Mutations in a minibinder designed against a RusA family endodeoxyribonuclease

The target was a RusA family crossover junction endodeoxyribonuclease from Erysipelotrichaceae.

Target sequence: MITHHLKFTVKGEPVGKGRPRFVRATGRTYTPEKTVSYENLIAVTFEQNFPDFVPWDCPVEVYMTAYFSIPKSFSKKKHQMAVDELICPTKKPDTDNLAKCKDALNGIAWRDDALVVSEHVRKLYSETPRLEIEIYKWEAGE

Starting binder: QITLKEFYELLEELKVKNASLMKDENGPIIGASLEKGKYDVYLYAFANSDDPPDDEEVEVYILKRKRYQ

In silico complex, binder last:
């Protein structure tokens, strides 16, 4: 049996699904635009990793690991525990909100969100904040 | 690795009109877009604090997407 999977990394601190908001700088106001959301960063990152990808039209499993920056307020001991994954983030975004970020890949990695038959989301600390995404074709084993 | 002020100055030099703040409990992301030739260009700045001062250093990523015909 041939097993296909995709793996890619979205740079930067993970953000849960949310609405774009106004950007204000001294003397400037920018027009909010949905096309510059965190979901767009996920989608463009996927397309750069997998050019001309044809969305899968089969059941898939999705694994998302959100790596968050380690708070500077942590003691050296707690910082090392975070690096060693002995403690995990317990603040927002929640895992269900992070899971919704997979909607960025609807029509891109898979044809429709109903094809996602299994998803796993976890939150970890890292000195390199990022969102790692793995997608597997689900083949009925038996 | 520029300041938030320098990032905004870059947006002004590029004549960016559209940008969004994606504020979450894990720090703001500022995304901006512009068209350049056959590409849409996206700039993302990642700050570490909820209300970053102008002198905070931000990590900037630049991505482009070829406009599909």
């Amino acid at each position: 049996m041939i097993t296909h999977h995709l793996k890619f990394t979205v740079k930067g601190e993970p953000v849960g699904k949310g609405r774009p908001r106004f950007v204000r700088a001294t003397g400037r106001t920018y027009t909010p635009e949905k096309t510059v959301s965190y979901e767009n960063l996920i989608a463009v990152t996927f397309e750069q990793n997998f050019p001309d990808f044809v969305p899968w039209d089969c059941p898939v499993e999705v694994y998302m690991t959100a790596y968050f920056s380690i708070p500077k307020s942590f003691s050296k001991k707690k910082h090392q525990m975070a690096v060693d994954e002995l403690i995990c983030p317990t603040k927002k975004p929640d895992t269900d909100n992070l899971a919704k970020c997979k909607d960025a890949l609807n029509g891109i990695a898979w044809r429709d969100d109903a094809l996602v038959v299994s998803e796993h989301v976890r939150k970890l600390y890292s000195e390199t904040p990022r969102l790692e995404i793995e997608i597997y074709k689900w083949e009925a084993g038996e | 690795q520029i300041t938030l002020k320098e990032f905004y100055e870059l947006l002004e030099e590029l004549k960016v009109k559209n940008a969004s703040l994606m504020k979450d409990e894990n720090g703001p992301i500022i995304g901006a877009s512009l068209e350049k030739g056959k590409y849409d260009v996206y700039l993302y700045a990642f700050a570490n604090s909820d209300d970053p001062p102008d002198d905070e250093e931000v990590e900037v990523y630049i991505l482009k997407r070829k406009r599909y015909q």

All structures and effects on binding were predicted by a computer model, and none was measured.

The first variant combined p.Ser20Glu and p.Tyr42Leu and came out behind the starting design in the prediction. In the binder's first strand, Ser20 had lain against target Pro20 and hydrogen-bonded to the backbone of target Glu33, while Tyr42, in the third strand, had rested on target Asn40 and Val44. The variant could not be placed reliably. A glutamate close to target Glu33 may have been repelled, although the two mutations were not separated.

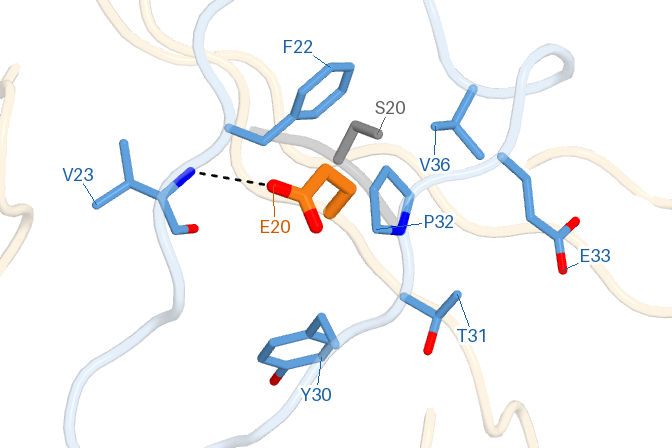
The p.Ser20Glu site near target Pro32, Glu33 and Val36, with the old side chain in gray, the new one in orange and target residues in blue. The close-ups each come from a single predicted structure, whose polar contacts are dashed; the text counts only contacts that most of the models share.

With p.Asn18Ser and p.Ile29Met, the binder was a far better predicted binder than the starting design. Ser18, in the first strand, kept the asparagine's contact with target Glu33 and added a hydrogen bond to it. Met29, in the second strand, met target Val15 and Tyr38 as isoleucine had, and its longer, flexible side chain may have fitted that surface more closely. This variant became the current lead.

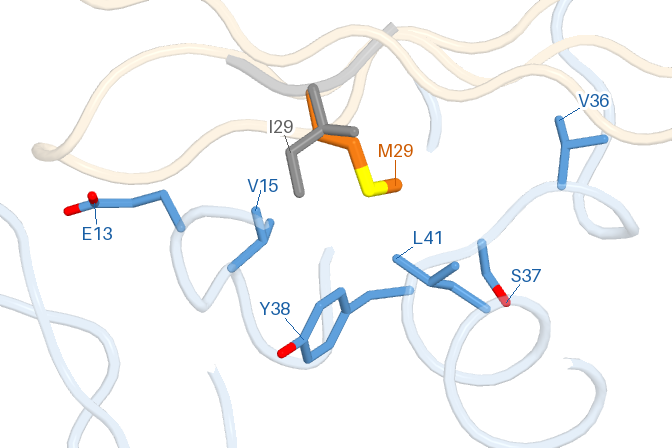
Binder p.Ile29Met beside target Val15, Ser37 and Tyr38.

Pairing the reversion p.Met29Ile with p.Pro52Ile gave a variant far inferior to the current lead by the score. Ile29 touched target Val15 but no longer Tyr38, and loop position 52 had no lasting target contact with either residue. The result was consistent with a preference for methionine, though removing the proline could also have altered the loop.

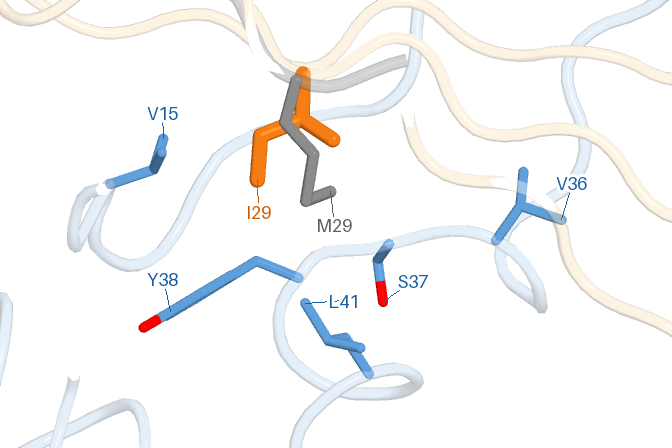
Binder p.Met29Ile with target Val15 and Tyr38.

The variant carrying p.Met29Ala and p.Gln69Glu was much less likely to bind, by the model. Alanine only grazed target Val15 and did not reach Tyr38, which binder Met22 contacted instead. The Ser18 hydrogen bond also disappeared. Since the binder's terminal residue 69 made no persistent contact before or after, the lost nonpolar bulk at position 29 was the likelier cause.

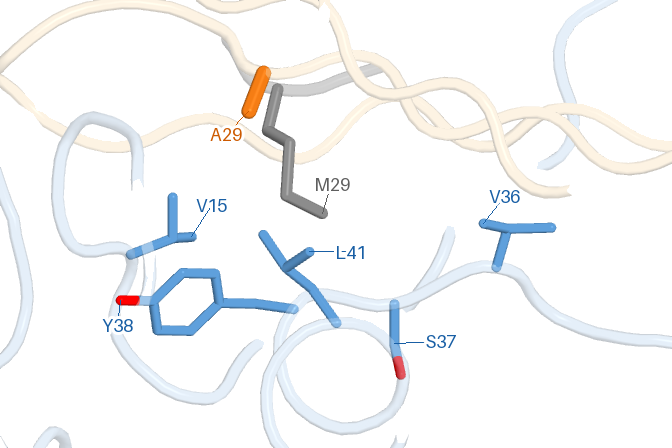
Binder p.Met29Ala with target Val15, Tyr38 and Leu41.

Next, p.Leu11Trp and p.Tyr42Leu together came out behind the current lead in the prediction. Trp11, in the binder's helix, retained leucine's contact with target Tyr30 and reached target Val23, which binder Tyr8 ceased to touch. Leu42 kept target Val44 but lost Asn40, and binder Tyr44 lost its hydrogen bond to the backbone of target Ser37. Either mutation may have unsettled its neighbors.

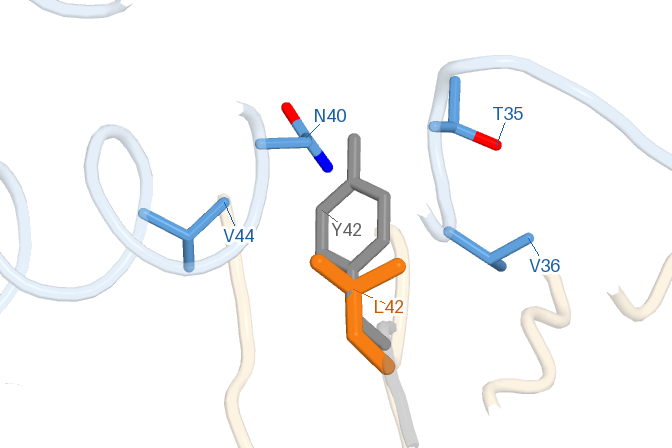
Binder p.Tyr42Leu near target Asn40 and Val44.

Introducing p.Leu11Lys and p.Ala32Arg produced a far poorer predicted binder. Leu11 had rested on target Tyr30, and Ala32, in the second strand, had just brushed target Val36. No dependable arrangement of the complex emerged. Both mutations put long, charged side chains in place of nonpolar ones, which could have disturbed the interface or the binder's own fold.

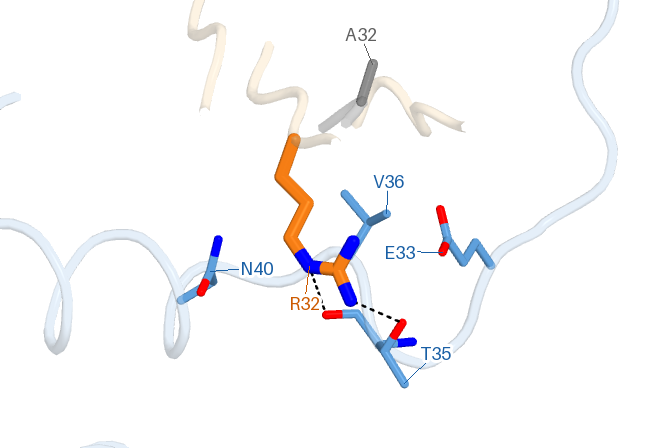
Binder p.Ala32Arg near target Glu33, Thr35 and Val36.

The combination of p.Tyr8Lys and p.Arg65Glu fell far behind in the prediction. Helix residue Tyr8 had covered target Val23 and Ala25. Arg65, in the fourth strand, had formed a hydrogen bond with target Asn40 and a salt bridge with target Glu47. The model could not position the variant with confidence, plausibly because an aromatic contact was removed and an attraction to Glu47 became a repulsion.

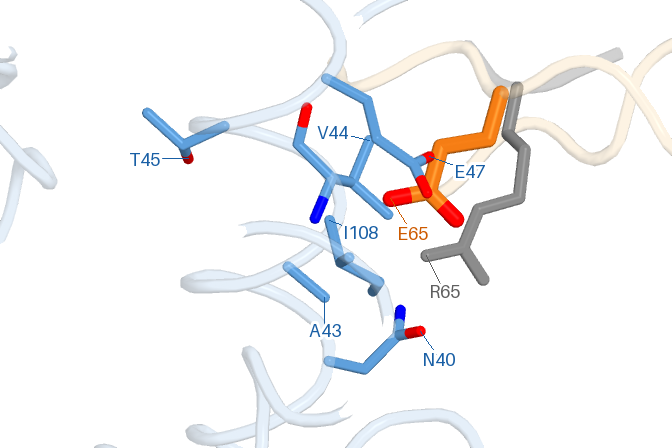
Binder p.Arg65Glu, overlaid on the earlier design's pose, with target Asn40 and Glu47.

By the score, p.Asp54Thr with p.Arg65Trp was also markedly inferior, and its binding mode was uncertain. Loop residue Asp54 had made only marginal contact with target Thr26. Tryptophan lacks the positive charge with which Arg65 paired with target Glu47, so that loss seemed the more probable explanation.

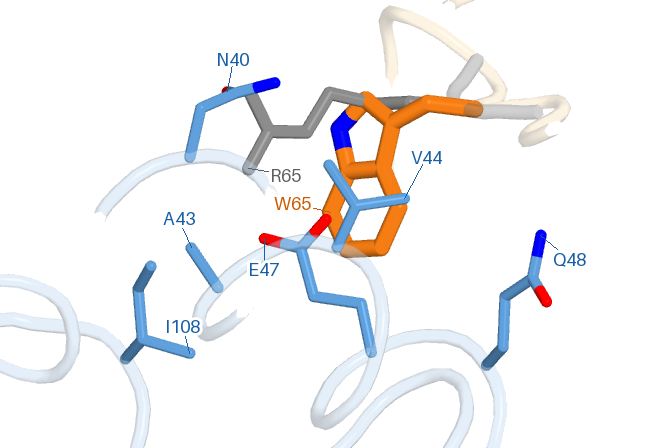
Binder p.Arg65Trp, overlaid on the earlier design's pose, with target Asn40, Val44 and Glu47.

The single mutation p.Asp24Gln made the binder more likely to bind, by the model. At this first-strand position, aspartate had contacted target Pro93, whereas glutamine lay against target Val15. A longer, uncharged side chain may have suited this nonpolar spot better. Binder Glu12 gained target Ala25, and Arg65 gained target Val44. The improvement came despite loss of the Ser18 hydrogen bond, the packing of Leu11 on target Tyr30 and the salt bridge from Glu12 to target Arg28, suggesting that none was essential. This variant became the current lead.

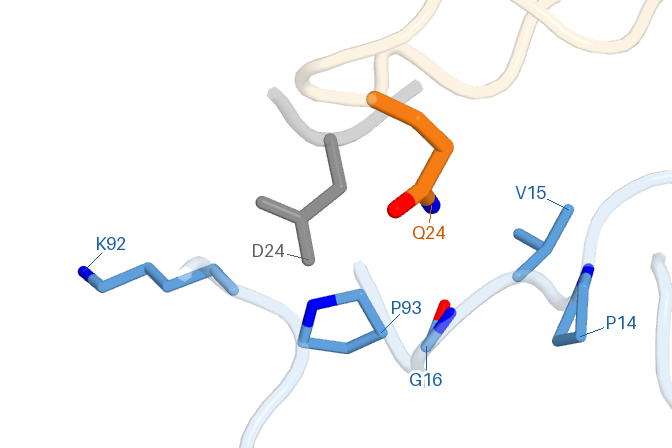
Binder p.Asp24Gln among target Val15, Lys92 and Pro93.

On that background, p.Leu11Tyr and p.Tyr42Glu yielded a much poorer predicted binder, for which no reliable placement was found. Leu11 had by then only skimmed target Tyr30, but Tyr42 had still rested on target Asn40 and Val44. Replacing its ring with a carboxylate beside a valine was probably unfavorable, though a bulkier residue 11 may have contributed.

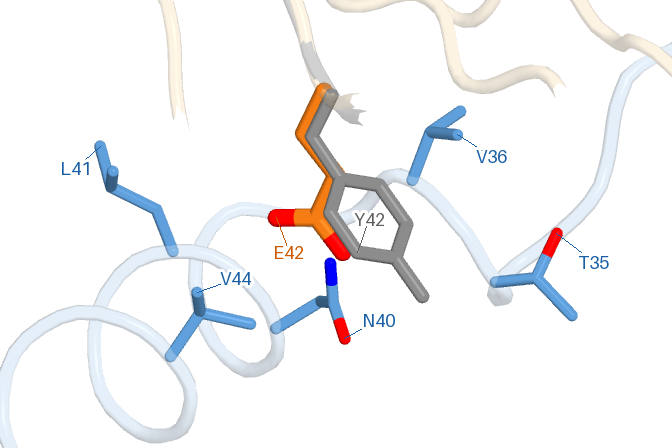
Binder p.Tyr42Glu, overlaid on the earlier design's pose, with target Asn40 and Val44.

A variant with p.Ala19Ser and p.Ser33Asn came out far behind the current lead in the prediction. First-strand Ala19 had nestled against target Val23 and Tyr30, while serine showed only a backbone hydrogen bond to Tyr30. Asn33, in the second strand, made fuller contact with target Val36 than serine had. The binder shifted, however, and Ser20 lost its hydrogen bond to the backbone of target Glu33. A polar group at position 19 may have suited the nonpolar patch poorly.

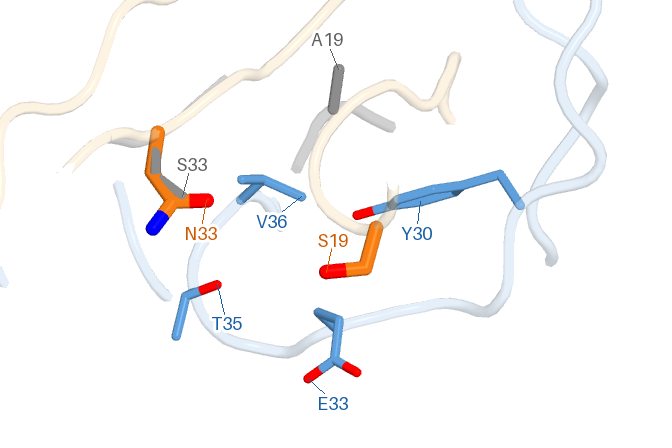
Binder p.Ala19Ser and p.Ser33Asn with target Tyr30 and Val36, the old binder being overlaid on the new pose.

Together, p.Tyr42Phe and p.Tyr44Ala left the binder far less likely to bind, by the model, and without a well-defined position. Third-strand Tyr44 had packed against target Val36 and Leu41 and hydrogen-bonded to target Asn40 and the backbones of Ser37 and Leu41. An alanine side chain could replace little of this. Its effect probably outweighed the removal of the hydroxyl from Tyr42, which had lain on target Asn40 and Val44.

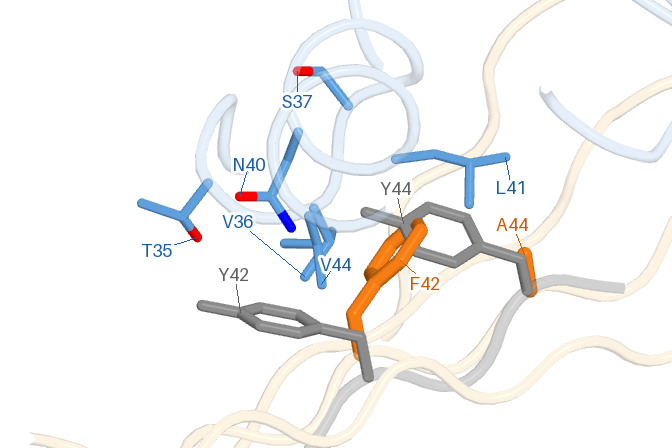
Binder p.Tyr42Phe and p.Tyr44Ala, overlaid on the earlier design's pose, with target Val36, Ser37, Asn40, Leu41 and Val44.

The pair p.Leu21Gln and p.Gln24Leu was greatly inferior by the score. First-strand Leu21 had bonded backbone to backbone with target Arg21 and also packed against it, and Gln24 had contacted target Val15. Because the variant could not be docked convincingly, it remained unclear whether the polar residue at 21 or the nonpolar one at 24 was responsible.

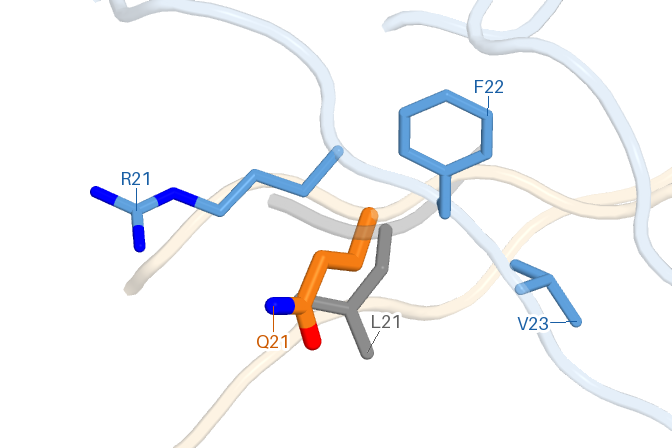
Binder p.Leu21Gln, overlaid on the earlier design's pose, with target Arg21, Phe22 and Val23.

With p.Ala19Asn and p.Leu21Val, the design was a far poorer predicted binder. Asn19 gave up alanine's packing against target Val23 and Tyr30 for glancing contacts with target Phe22, Val23 and Thr29. Val21 preserved the backbone bond to target Arg21 but packed against Val23 instead. Binder Tyr8 lost target Val23 and Ala25, suggesting that the changes in the strand also displaced the helix.

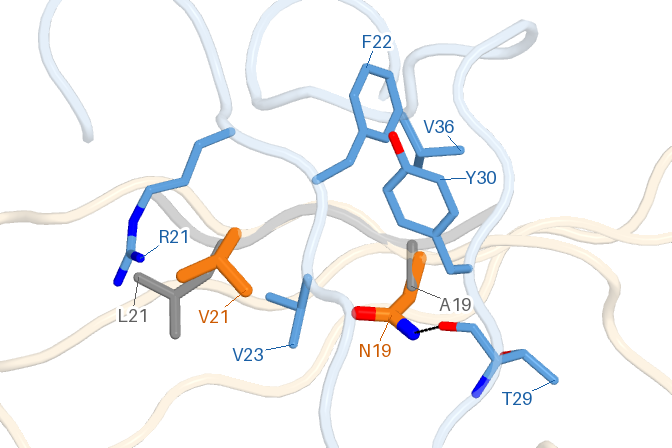
Binder p.Ala19Asn and p.Leu21Val with target Arg21, Val23 and Tyr30.

Combining p.Glu12Asp with p.Ala19Arg put the variant far behind in the prediction. In the helix, Asp12 exchanged glutamate's contact with target Ala25 for a salt bridge to target Arg28. Arg19 still touched target Tyr30, but lost Val23 and brought its positive charge close to that same Arg28. Binder Tyr8 moved from target Val23 and Ala25 to Arg28 and Tyr30. Crowding and repulsion at position 19 may have outweighed the new salt bridge.

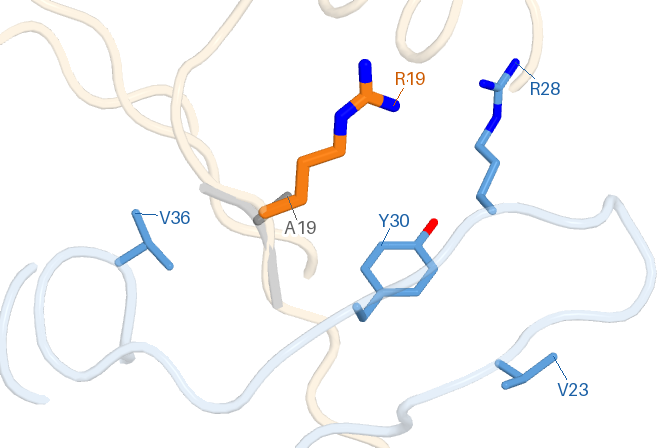
Binder p.Ala19Arg with target Val23, Arg28 and Tyr30.

The mutations p.Glu12Ala and p.Asn26Pro made binding much less likely, by the model. Ala12 lost the contact with target Ala25. Loop residue Asn26 had touched and hydrogen-bonded to target Glu13, whereas Pro26 merely grazed target Ser69. The binder shifted, and Ala19 lost target Val23. Proline cannot donate a hydrogen bond and restricts the backbone, so it may have reshaped the loop.

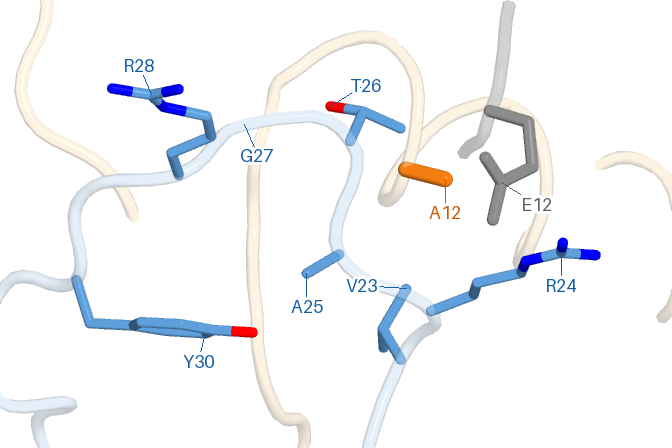
Binder p.Glu12Ala near target Ala25, Arg28 and Tyr30.

The variant with p.Pro28Ala and p.Asn48Gln came out ahead of the current lead in the prediction. Neither original residue had held a target contact. Ala28, in the second strand, lightly touched target Val15, and the binder's longer Gln48 reached from its loop to target Ser69. Binder Gln24 gained a hydrogen bond to the backbone of target Val15 and a contact with target Lys92, and the Ser18 hydrogen bond returned, although Glu12 lost target Ala25. Removing the proline may have let the neighboring loop settle, but neither mutation was tested alone. Both were retained.

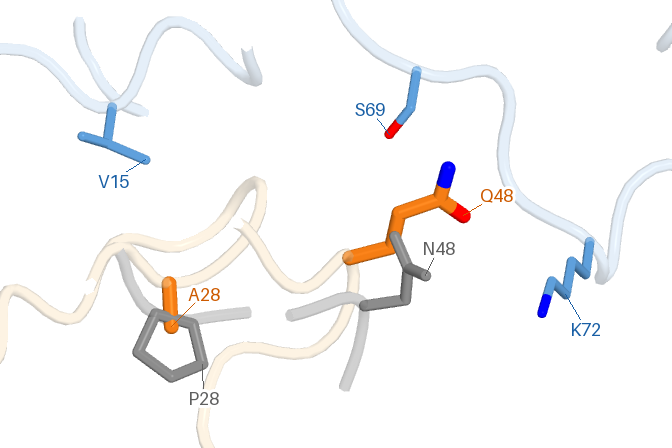
Binder p.Pro28Ala and p.Asn48Gln with target Val15, Ser69 and Lys72.

This last variant was the best overall. It carried p.Asn18Ser, p.Asp24Gln, p.Pro28Ala, p.Ile29Met and p.Asn48Gln, had a confidently modelled interface and was a far better predicted binder than the starting design.

Final binder: QITLKEFYELLEELKVKSASLMKQENGAMIGASLEKGKYDVYLYAFAQSDDPPDDEEVEVYILKRKRYQ

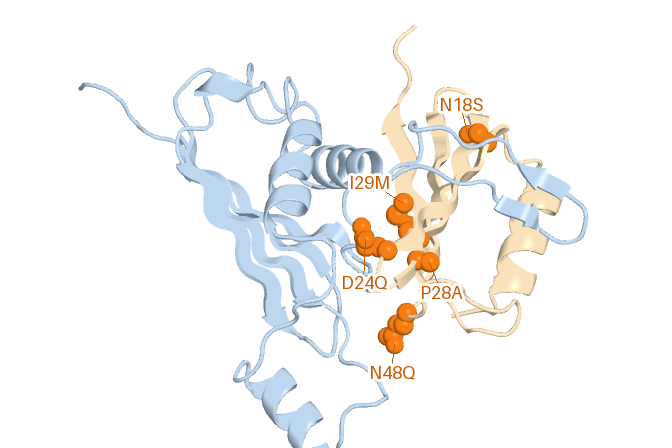
The final complex, with the target in pale blue, the binder in pale orange and the side chains that differ from the start as orange spheres.

Overall, the predictions favored a binder whose first strand paired with target Arg21 through Leu21, with a small, nonpolar Ala19 against target Val23 and Tyr30 and small hydrogen-bonding serines at 18 and 20 beside target Glu33. Around target Val15, they favored an uncharged Gln24 and a long, nonpolar Met29, with Asn26 bonding to target Glu13. Along the target's helix, the preferred designs kept aromatic Tyr42 and Tyr44 against Asn40, Leu41 and Val44, and a positive Arg65 opposite Glu47. Binder Tyr8 covered target Val23 and Ala25, while Ala28 and Gln48 were favored as a pair.

The predictions argued against larger or polar residues at binder position 19, shorter ones at 29 and 44, acidic ones at 20 and 42, proline at 26 and loss of the charge at 65. Only p.Asp24Gln was tested in isolation, so the other preferences remained inferences from paired mutations.